The target was a TPR-like protein from Pleosporomycetidae, and the sequence used may be a single domain of it.

Target sequence: MYQRALQGKEKAGVPEHSILKELNNLGILYKNLGRLNEAEKMYQRALQGYEKAWGPEHTSTLNTVNNLGLLYADLGRHNEAEKMYHRALNGFEKRLGYEHERCRRLRRVLAALERSL

The binder was a nanobody (VHH) with this starting sequence: QVQLVESGGGSVQAGGSLRLSCAASGSTFRIFSYGWFRQAPGKEREGVAALDANDGSTYYADSVKGRFTVSLDNAKNTVYLQMNSLKPEDTALYYCAASDSLDDDHLSESLYKYWGQGTQVTVSA

Predicted complex (target, then binder):
């Protein structure tokens, strides 16, 4: 149902932001359902579109980068998870400052990933 | 891996107040968003209030703005929903929810992975 609705929006020329937001949301839904490979596909499409449309450090881009990092950790793809989390952290630090609570929590998430090894 | 337990529900007359609590345990450092949802008999569950655990930003459904306040006590890992000026239409089963994902829509049900069992709020005329 989500997949068909998304394809319909693409055909109708719906604004790209709306399409990218739905891809990220579908990624979250698939991840929460345990359908991790499908979640990856949705997140990668959203990330590619956000990067092109608004750049690599836009908030929507960084949200998707973070979600992909979490997904890679759940898949056991540790190196890819670390790369994504570091990218998200670097981007949020530039936008929000090193001491911002989001950055502090992301550093804790990254440290926890290290401990699970 | 995250468990949520709501409390504080009960019966109150219209115009009254209640404070709901949601004790979170487990891997709570992974949670980026907490939300409160409610479901009245025969209706769809709806988002009521949410809090971004990272920056403290809060979000409310239009129907509760100015009356409800969501907050987080990080030391106790407890999320609160202060409900003031209660109306009979606020009668519902209230759920605490939590998410380890980031999204712009904090009141979307699909964002949330972890759910409590709910606590009943009944507001009489």
């Amino acid at each position: 149902m989500y997949q068909r609705a998304l394809q319909g929006k693409e055909k109708a020329g719906v604004p790209e932001h709306s399409i990218l937001k739905e891809l990220n949301n579908l990624g979250i839904l698939y991840k929460n359902l345990g359908r991790l490979n499908e979640a990856e596909k949705m997140y990668q499409r959203a990330l590619q579109g956000y990067e092109k449309a608004w750049g690599p450090e836009h908030t929507s881009t960084l949200n998707t980068v973070n979600n992909l990092g979490l997904l890679y950790a759940d898949l056991g793809r540790h190196n890819e998870a670390e790369k994504m989390y570091h990218r998200a952290l670097n981007g949020f630090e530039k936008r929000l400052g090193y001491e911002h609570e989001r950055c502090r929590r992301l550093r804790r998430v990254l440290a926890a990933l290290e401990r699970s090894l | 891996q995250v468990q949520l337990v709501e409390s504080g529900g009960g019966s109150v007359q219209a115009g009254g107040s209640l404070r709901l609590s949601c004790a979170a345990s487990g891997s709570t450092f992974r949670i980026f968003s907490y939300g409160w949802f409610r479901q009245a008999p025969g209706k769809e569950r709806e988002g009521v209030a949410a809090l971004d655990a990272n920056d403290g930003s809060t979000y409310y459904a239009d129907s509760v703005k100015g009356r409800f306040t969501v907050s987080l006590d990080n030391a106790k890992n407890t999320v609160y929903l202060q409900m003031n000026s209660l109306k009979p239409e606020d009668t519902a089963l209230y759920y605490c929810a939590a998410s380890d994902s980031l999204d712009d829509d904090h009141l979307s049900e699909s964002l949330y992975k972890y759910w409590g069992q709910g606590t009943q709020v009944t507001v009489s005329a």

The site lay almost entirely on the target's helices. One side mixed the nonpolar I28 and L29 with polar and charged residues from K21 to N32. The middle held N63, N66, N67 and L70, and the far side presented F92 and the basic R102, R105 and R108. Both chains are numbered sequentially, without an antibody numbering scheme.

All structures and outcomes here were predicted, and none was tested by experiment. Each mutant was made from, and compared with, the best design at that point, called the baseline.

## Mutant 1: S101R

S101, in the binder's CDR3, rested against target I28 and was replaced with arginine. The substitution was expected to reduce affinity sharply. The complex could not be modelled with confidence, so no new contacts could be read. A long, positive side chain probably suited this spot poorly, with target K31 nearby.

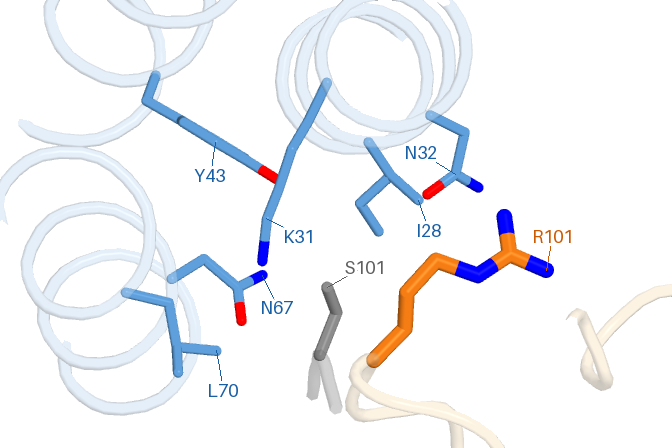
S101R beside target I28, K31, N67 and L70, with the old side chain in gray, the new one in orange and target residues in blue. The close-ups each come from a single predicted structure, whose polar contacts are dashed; the discussion ignores those that don't recur across predictions.

## Mutant 2: L102N

Asparagine replaced the binder's CDR3 residue L102, which lay against target N63, N66, F92 and R102 and hydrogen-bonded to N67 through its backbone. Predicted affinity was about the same, and leucine stayed.

The asparagine kept the backbone bond and the N63 contact, and added hydrogen bonds to target N66, N67 and R102. Binder F32 also met target L70. In this amide-rich hollow, the polar bonds plausibly made up for the lost nonpolar packing.

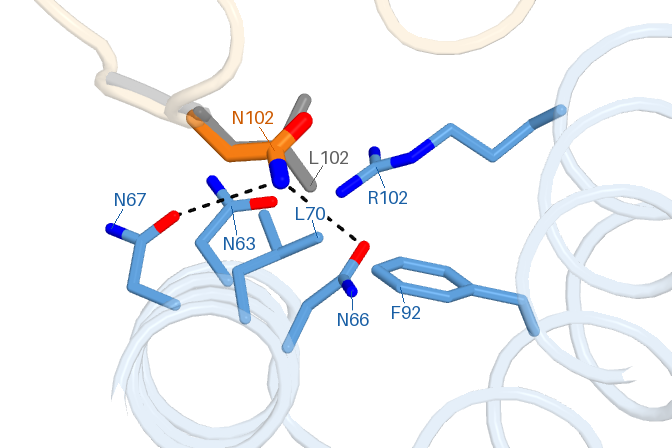
L102N among target N63, N66, N67, L70, F92 and R102.

## Mutant 3: S101K

Binder S101, the serine against target I28, was changed to lysine. A large reduction in affinity was expected, and again no reliable binding arrangement emerged. Lysine and arginine share length and positive charge, so either property could have been responsible.

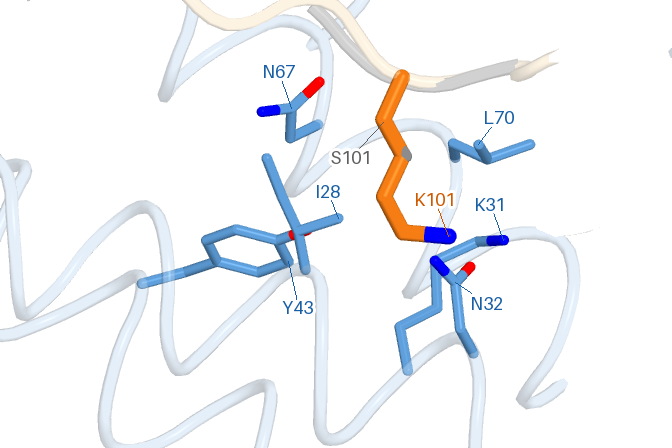
S101K laid onto the baseline's pose, near target I28, K31, N67 and L70.

## Mutant 4: A53L

In the binder's CDR2, A53 only grazed target E101 and R105. Changing it to leucine was expected to leave affinity much as it was, and the substitution was not kept.

The leucine made the same marginal contacts, which suggested that its extra bulk found little to cover. Elsewhere, binder F32 gained contact with target L70, while binder L102 lost contact with target F92.

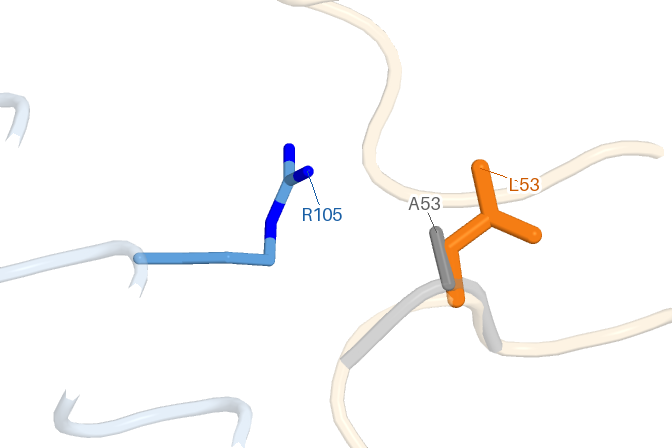
A53L next to target R105.

## Mutant 5: S110A

Alanine replaced binder S110, a CDR3 residue whose backbone hydrogen-bonded to target N32. No appreciable change in affinity was expected, and the baseline stood.

The alanine preserved that bond and touched target L29, while the salt bridge from binder R30 to target D74 disappeared. The serine hydroxyl appeared dispensable, as fits a bond made by the main chain.

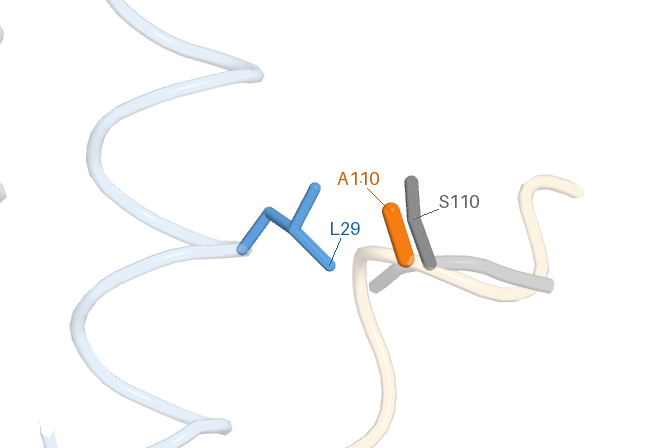
S110A beside target L29.

## Mutant 6: Y112R

The binder's Y112, a CDR3 residue in glancing contact with target N32, became arginine. The mutant was predicted to bind about as well as the baseline and was set aside.

The arginine stayed just as peripheral. Binder L102, D105 and L111 gained contacts with target N24, Y2 and N25, respectively, and binder S110 lost its bond to target N32. The loop seemed to adjust without net benefit.

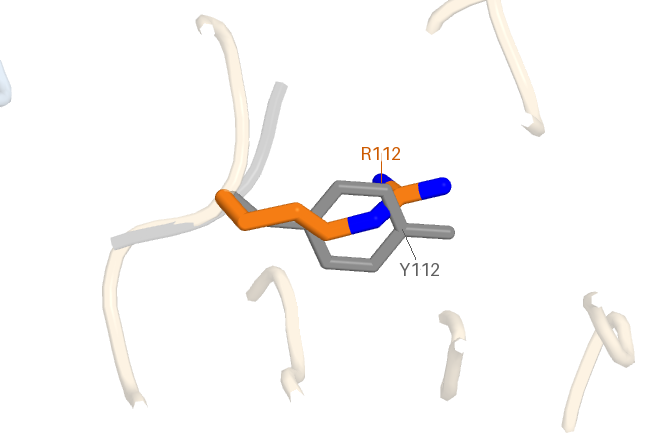
Y112R, with no target residue close enough to be drawn.

## Mutant 7: D100S

Binder D100, in CDR3, formed a salt bridge with target K31 and leaned on L70. Serine in its place was expected to neither enhance nor reduce affinity noticeably, so aspartate remained.

The serine scarcely reached either partner. Binder D104 gained a hydrogen bond to target S60, and binder R30 lost its bridge to target D74. The K31 bridge may have been worth little, as is common for ion pairs that compete with water.

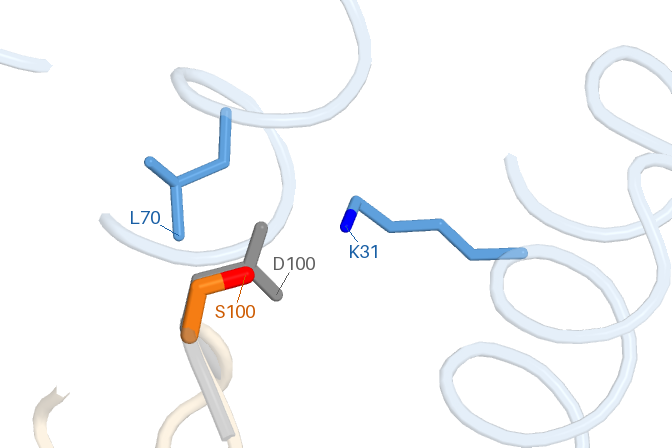
D100S near target K31 and L70.

## Mutant 8: S110P

Proline was substituted for binder S110, the backbone partner of target N32. Expected affinity held level, and the baseline was unchanged.

Like alanine, proline kept the bond and met target L29, while binder R30 parted from target D74. Proline has no backbone NH to donate, so the bond presumably used this position's carbonyl oxygen.

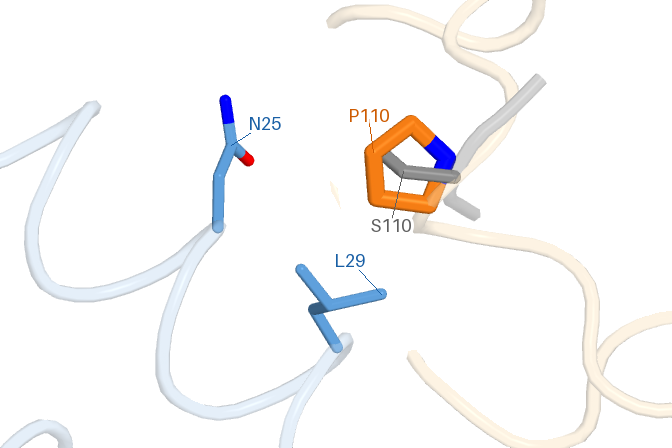
S110P alongside target N25 and L29.

## Mutant 9: S110D

The same binder serine, with its main-chain bond to target N32, was changed to aspartate. This too was expected to have little effect on affinity and was not adopted.

The bond persisted, the side chain touched target L29, and binder R30 again lost its salt bridge. Tolerance of alanine, proline and aspartate suggested that side-chain chemistry mattered little here.

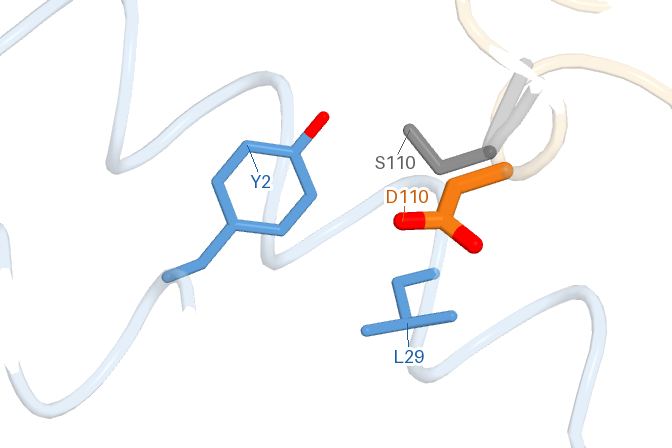
S110D with target Y2 and L29.

## Mutant 10: D100E

Glutamate lengthened the acidic side chain of binder D100, which paired with target K31 and touched L70. The prediction was for essentially unaltered affinity, and the baseline was retained.

The glutamate still touched L70 but no longer paired with K31, and binder R30 lost its bridge to target D74. Together with D100S, this implied that neither salt bridge was essential.

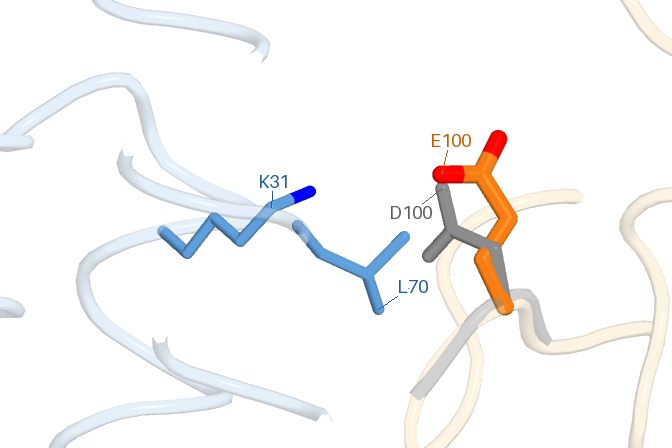
D100E near target K31 and L70.

## Mutant 11: S108R

Binder S108, in CDR3, had no consistent contact with the target and was replaced with arginine. The substitution was expected to enhance affinity, and the mutant became the baseline.

The arginine formed a salt bridge with target E22, probably spanning a gap that serine could not. The backbone of binder L102 also bonded to target N24, and binder D104 met target K21, although binder R30 lost its bridge to target D74. The new charge pair at a previously unused position was the likeliest source of the gain.

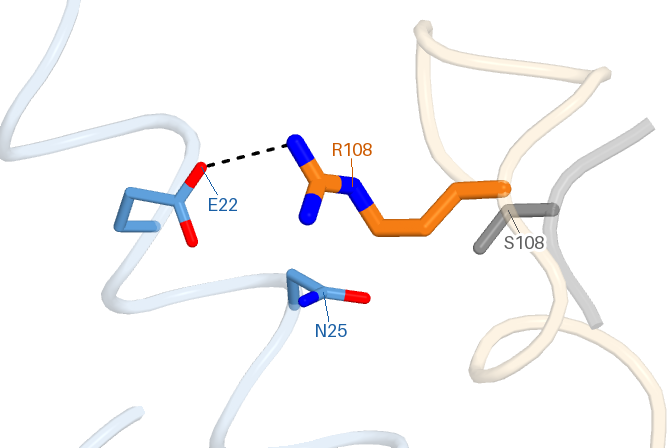
S108R beside target E22 and N25.

## Mutant 12: F32N

In the binder's CDR1, F32 lay against target N66 and was changed to asparagine. A large enhancement of affinity was expected, and F32N was carried forward with S108R.

The new side chain hardly reached N66. Backbone hydrogen bonds appeared from binder F29 to target R105 and from binder L111 to target N32, while the recently gained contacts with target N24 and K21 were lost. Removing a bulky ring from a polar surface may have let the loops settle better, but the contacts did not explain the size of the effect.

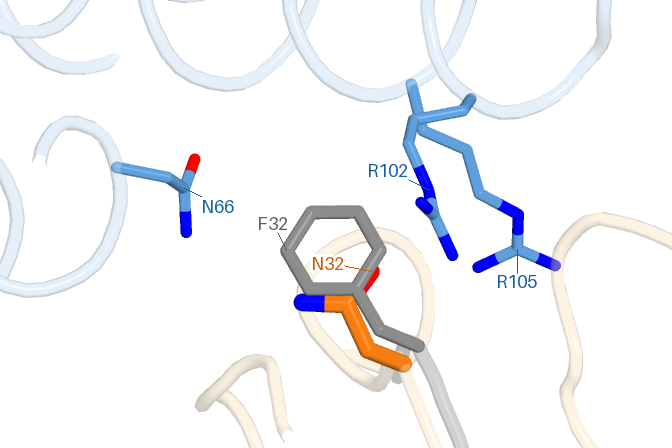
F32N near target N66, R102 and R105.

## Mutant 13: L102D

Aspartate replaced binder L102, which still sat among target N63, N66, F92 and R102 with its backbone bonded to N67. This was expected to reduce affinity greatly, and leucine was kept.

The aspartate made a salt bridge with target R102, a hydrogen bond to N66 and backbone bonds to N24 and N67. However, contact with target F92 was gone, as was a backbone bond from binder T28 to target R105. Since the similarly sized asparagine had been tolerated, albeit on an earlier baseline, the likely cost was stripping water from a charged group in an enclosed position.

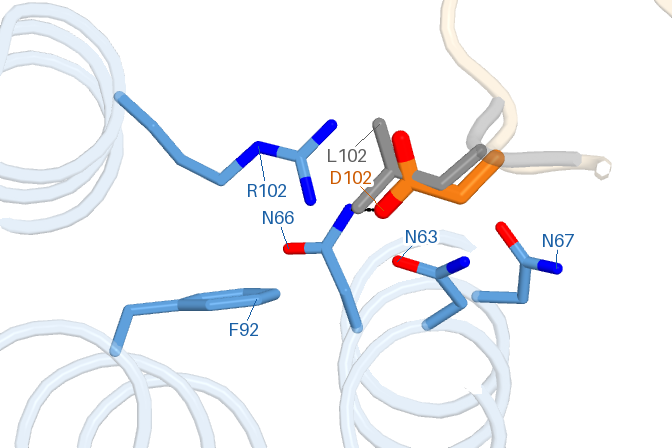
L102D among target N63, N66, N67, F92 and R102.

## Mutant 14: N54E

The binder's N54, in CDR2, rested on target R102 and was changed to glutamate. Predicted affinity fell steeply, so the mutant was dropped.

The glutamate kept the contact and added a salt bridge to R102. Target R105, meanwhile, gained a bond to the backbone of binder A53 and lost those to binder T28 and F29. A second acid for an arginine that binder D52 already served was probably poor compensation for loosening CDR1.

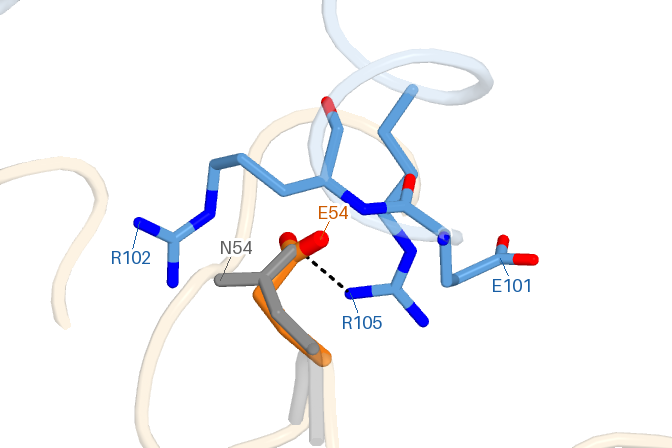
N54E with target E101, R102 and R105.

## Mutant 15: K113V

Valine replaced binder K113, a CDR3 residue that touched target N32 and sat near the similarly charged K31. Affinity was expected to stay about level, and lysine remained.

The valine kept the N32 contact and removed the close pairing of positive charges. The lack of benefit suggested that any repulsion had been weak.

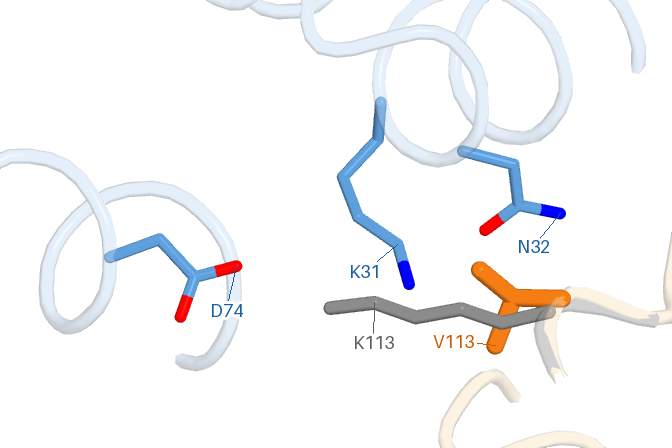
K113V near target K31, N32 and D74.

## Mutant 16: D103S

Binder D103, in CDR3, hydrogen-bonded to target N24 and lay against I28. Its replacement by serine was expected to enhance affinity, and it joined S108R and F32N in the baseline.

The serine bonded to target N25 instead, and target N24 engaged the backbone of binder L102. Binder D100 lost contact with target L70, and binder D105 came close to the likewise negative target E22. A small, neutral hydroxyl may have fitted these asparagines better, and cost less to remove from water, than a carboxylate in a run of three aspartates.

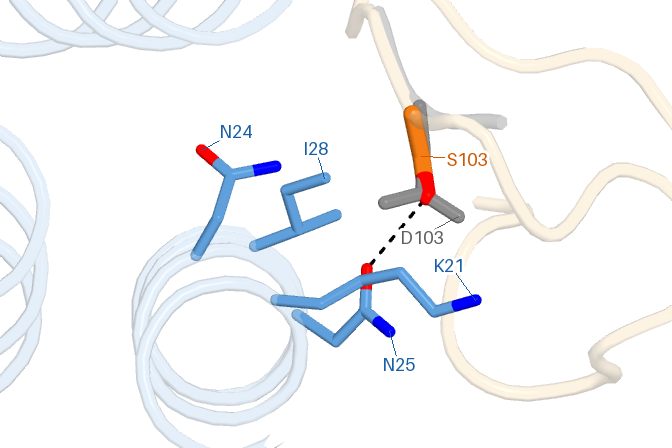
D103S beside target K21, N24, N25 and I28.

## Mutant 17: K113R

Binder K113, still touching target N32 and close to K31, became arginine. No real shift in affinity was expected, and the substitution was left out.

The arginine kept both neighbours and added a salt bridge to target D74. With valine, lysine and arginine faring alike, charge at this position appeared to count for little.

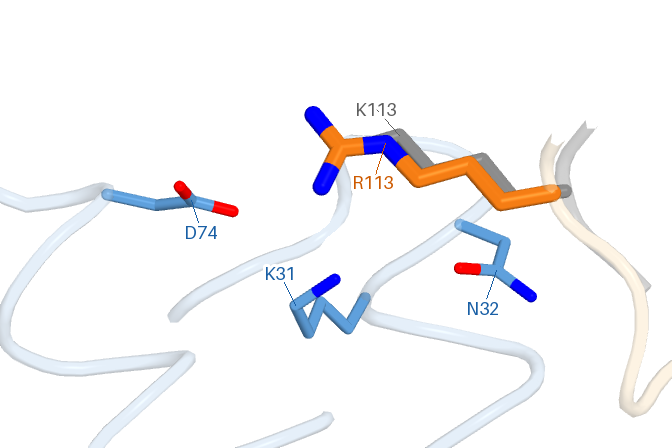
K113R near target K31, N32 and D74.

## Mutant 18: S101R

Arginine was again substituted for binder S101, which still rested on target I28 in the updated baseline. It was expected to reduce affinity by a wide margin.

This time the contacts could be modelled. The arginine lay across target I28, N67 and L70 and formed a salt bridge with D74, but its charge sat close to K31. Binder D100, L111 and K113 lost their respective contacts with target K31, I28 and N32. Crowding and repulsion plausibly displaced these neighbours, which would also fit the earlier arginine and lysine mutants. Serine was retained.

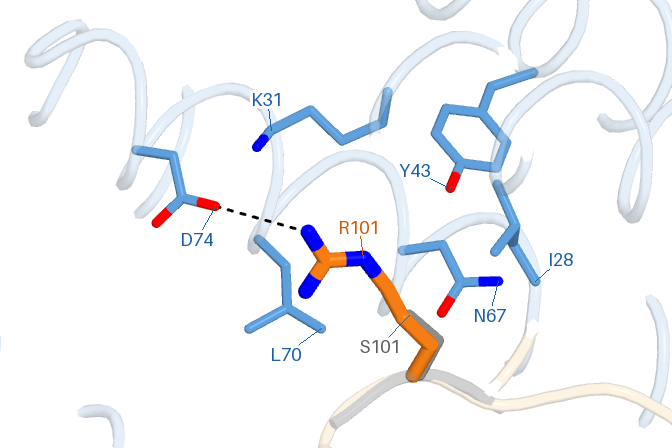
S101R among target I28, K31, Y43, N67, L70 and D74.

## What the predictions favored

The best design was mutant 16, which carried F32N, D103S and S108R. Its interface was modelled with confidence, and its expected affinity was far above that of the starting nanobody.

Final sequence: QVQLVESGGGSVQAGGSLRLSCAASGSTFRINSYGWFRQAPGKEREGVAALDANDGSTYYADSVKGRFTVSLDNAKNTVYLQMNSLKPEDTALYYCAASDSLSDDHLRESLYKYWGQGTQVTVSA

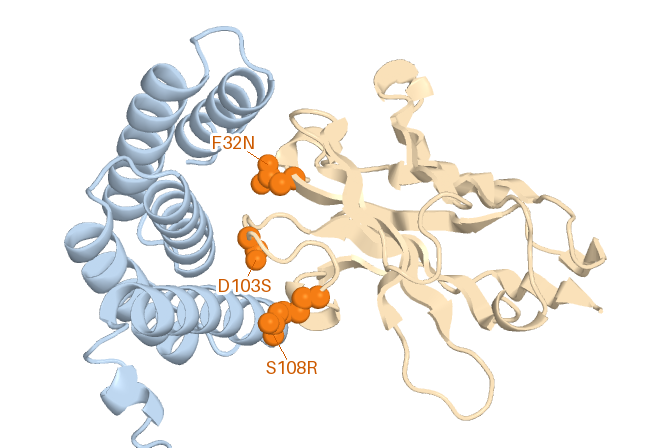
The final complex, with the target in pale blue, the binder in pale orange and the side chains that differ from the start as orange spheres.

In the models, CDR3 carried most of the interface. Binder L102 filled the hollow formed by target N63, N66, F92 and R102, binder S101 and L111 covered target I28, and the backbones of binder S110 and L111 held target N32. On the basic side, binder D52 paired with target R102, the backbones of binder T28 and I31 bonded to target R105, and binder F29 lay on target R108 and V109. Several of these residues were never varied, so their importance was inferred from contacts alone.

For the binder, the predictions favored small, neutral side chains at 101 and 103, an uncharged one such as leucine or asparagine at 102, asparagine over phenylalanine at 32, and an arginine at 108 that could reach target E22. Positions 53, 100, 110, 112 and 113 accepted the substitutions tried without benefit. The predictions argued against long, positive residues at 101, aspartate at 102 and glutamate at 54. A new salt bridge was not enough in itself: it accompanied a predicted gain at a previously unused position, but large predicted losses where CDR1's backbone bonds to target R105 or CDR3's contacts around target I28 were disturbed.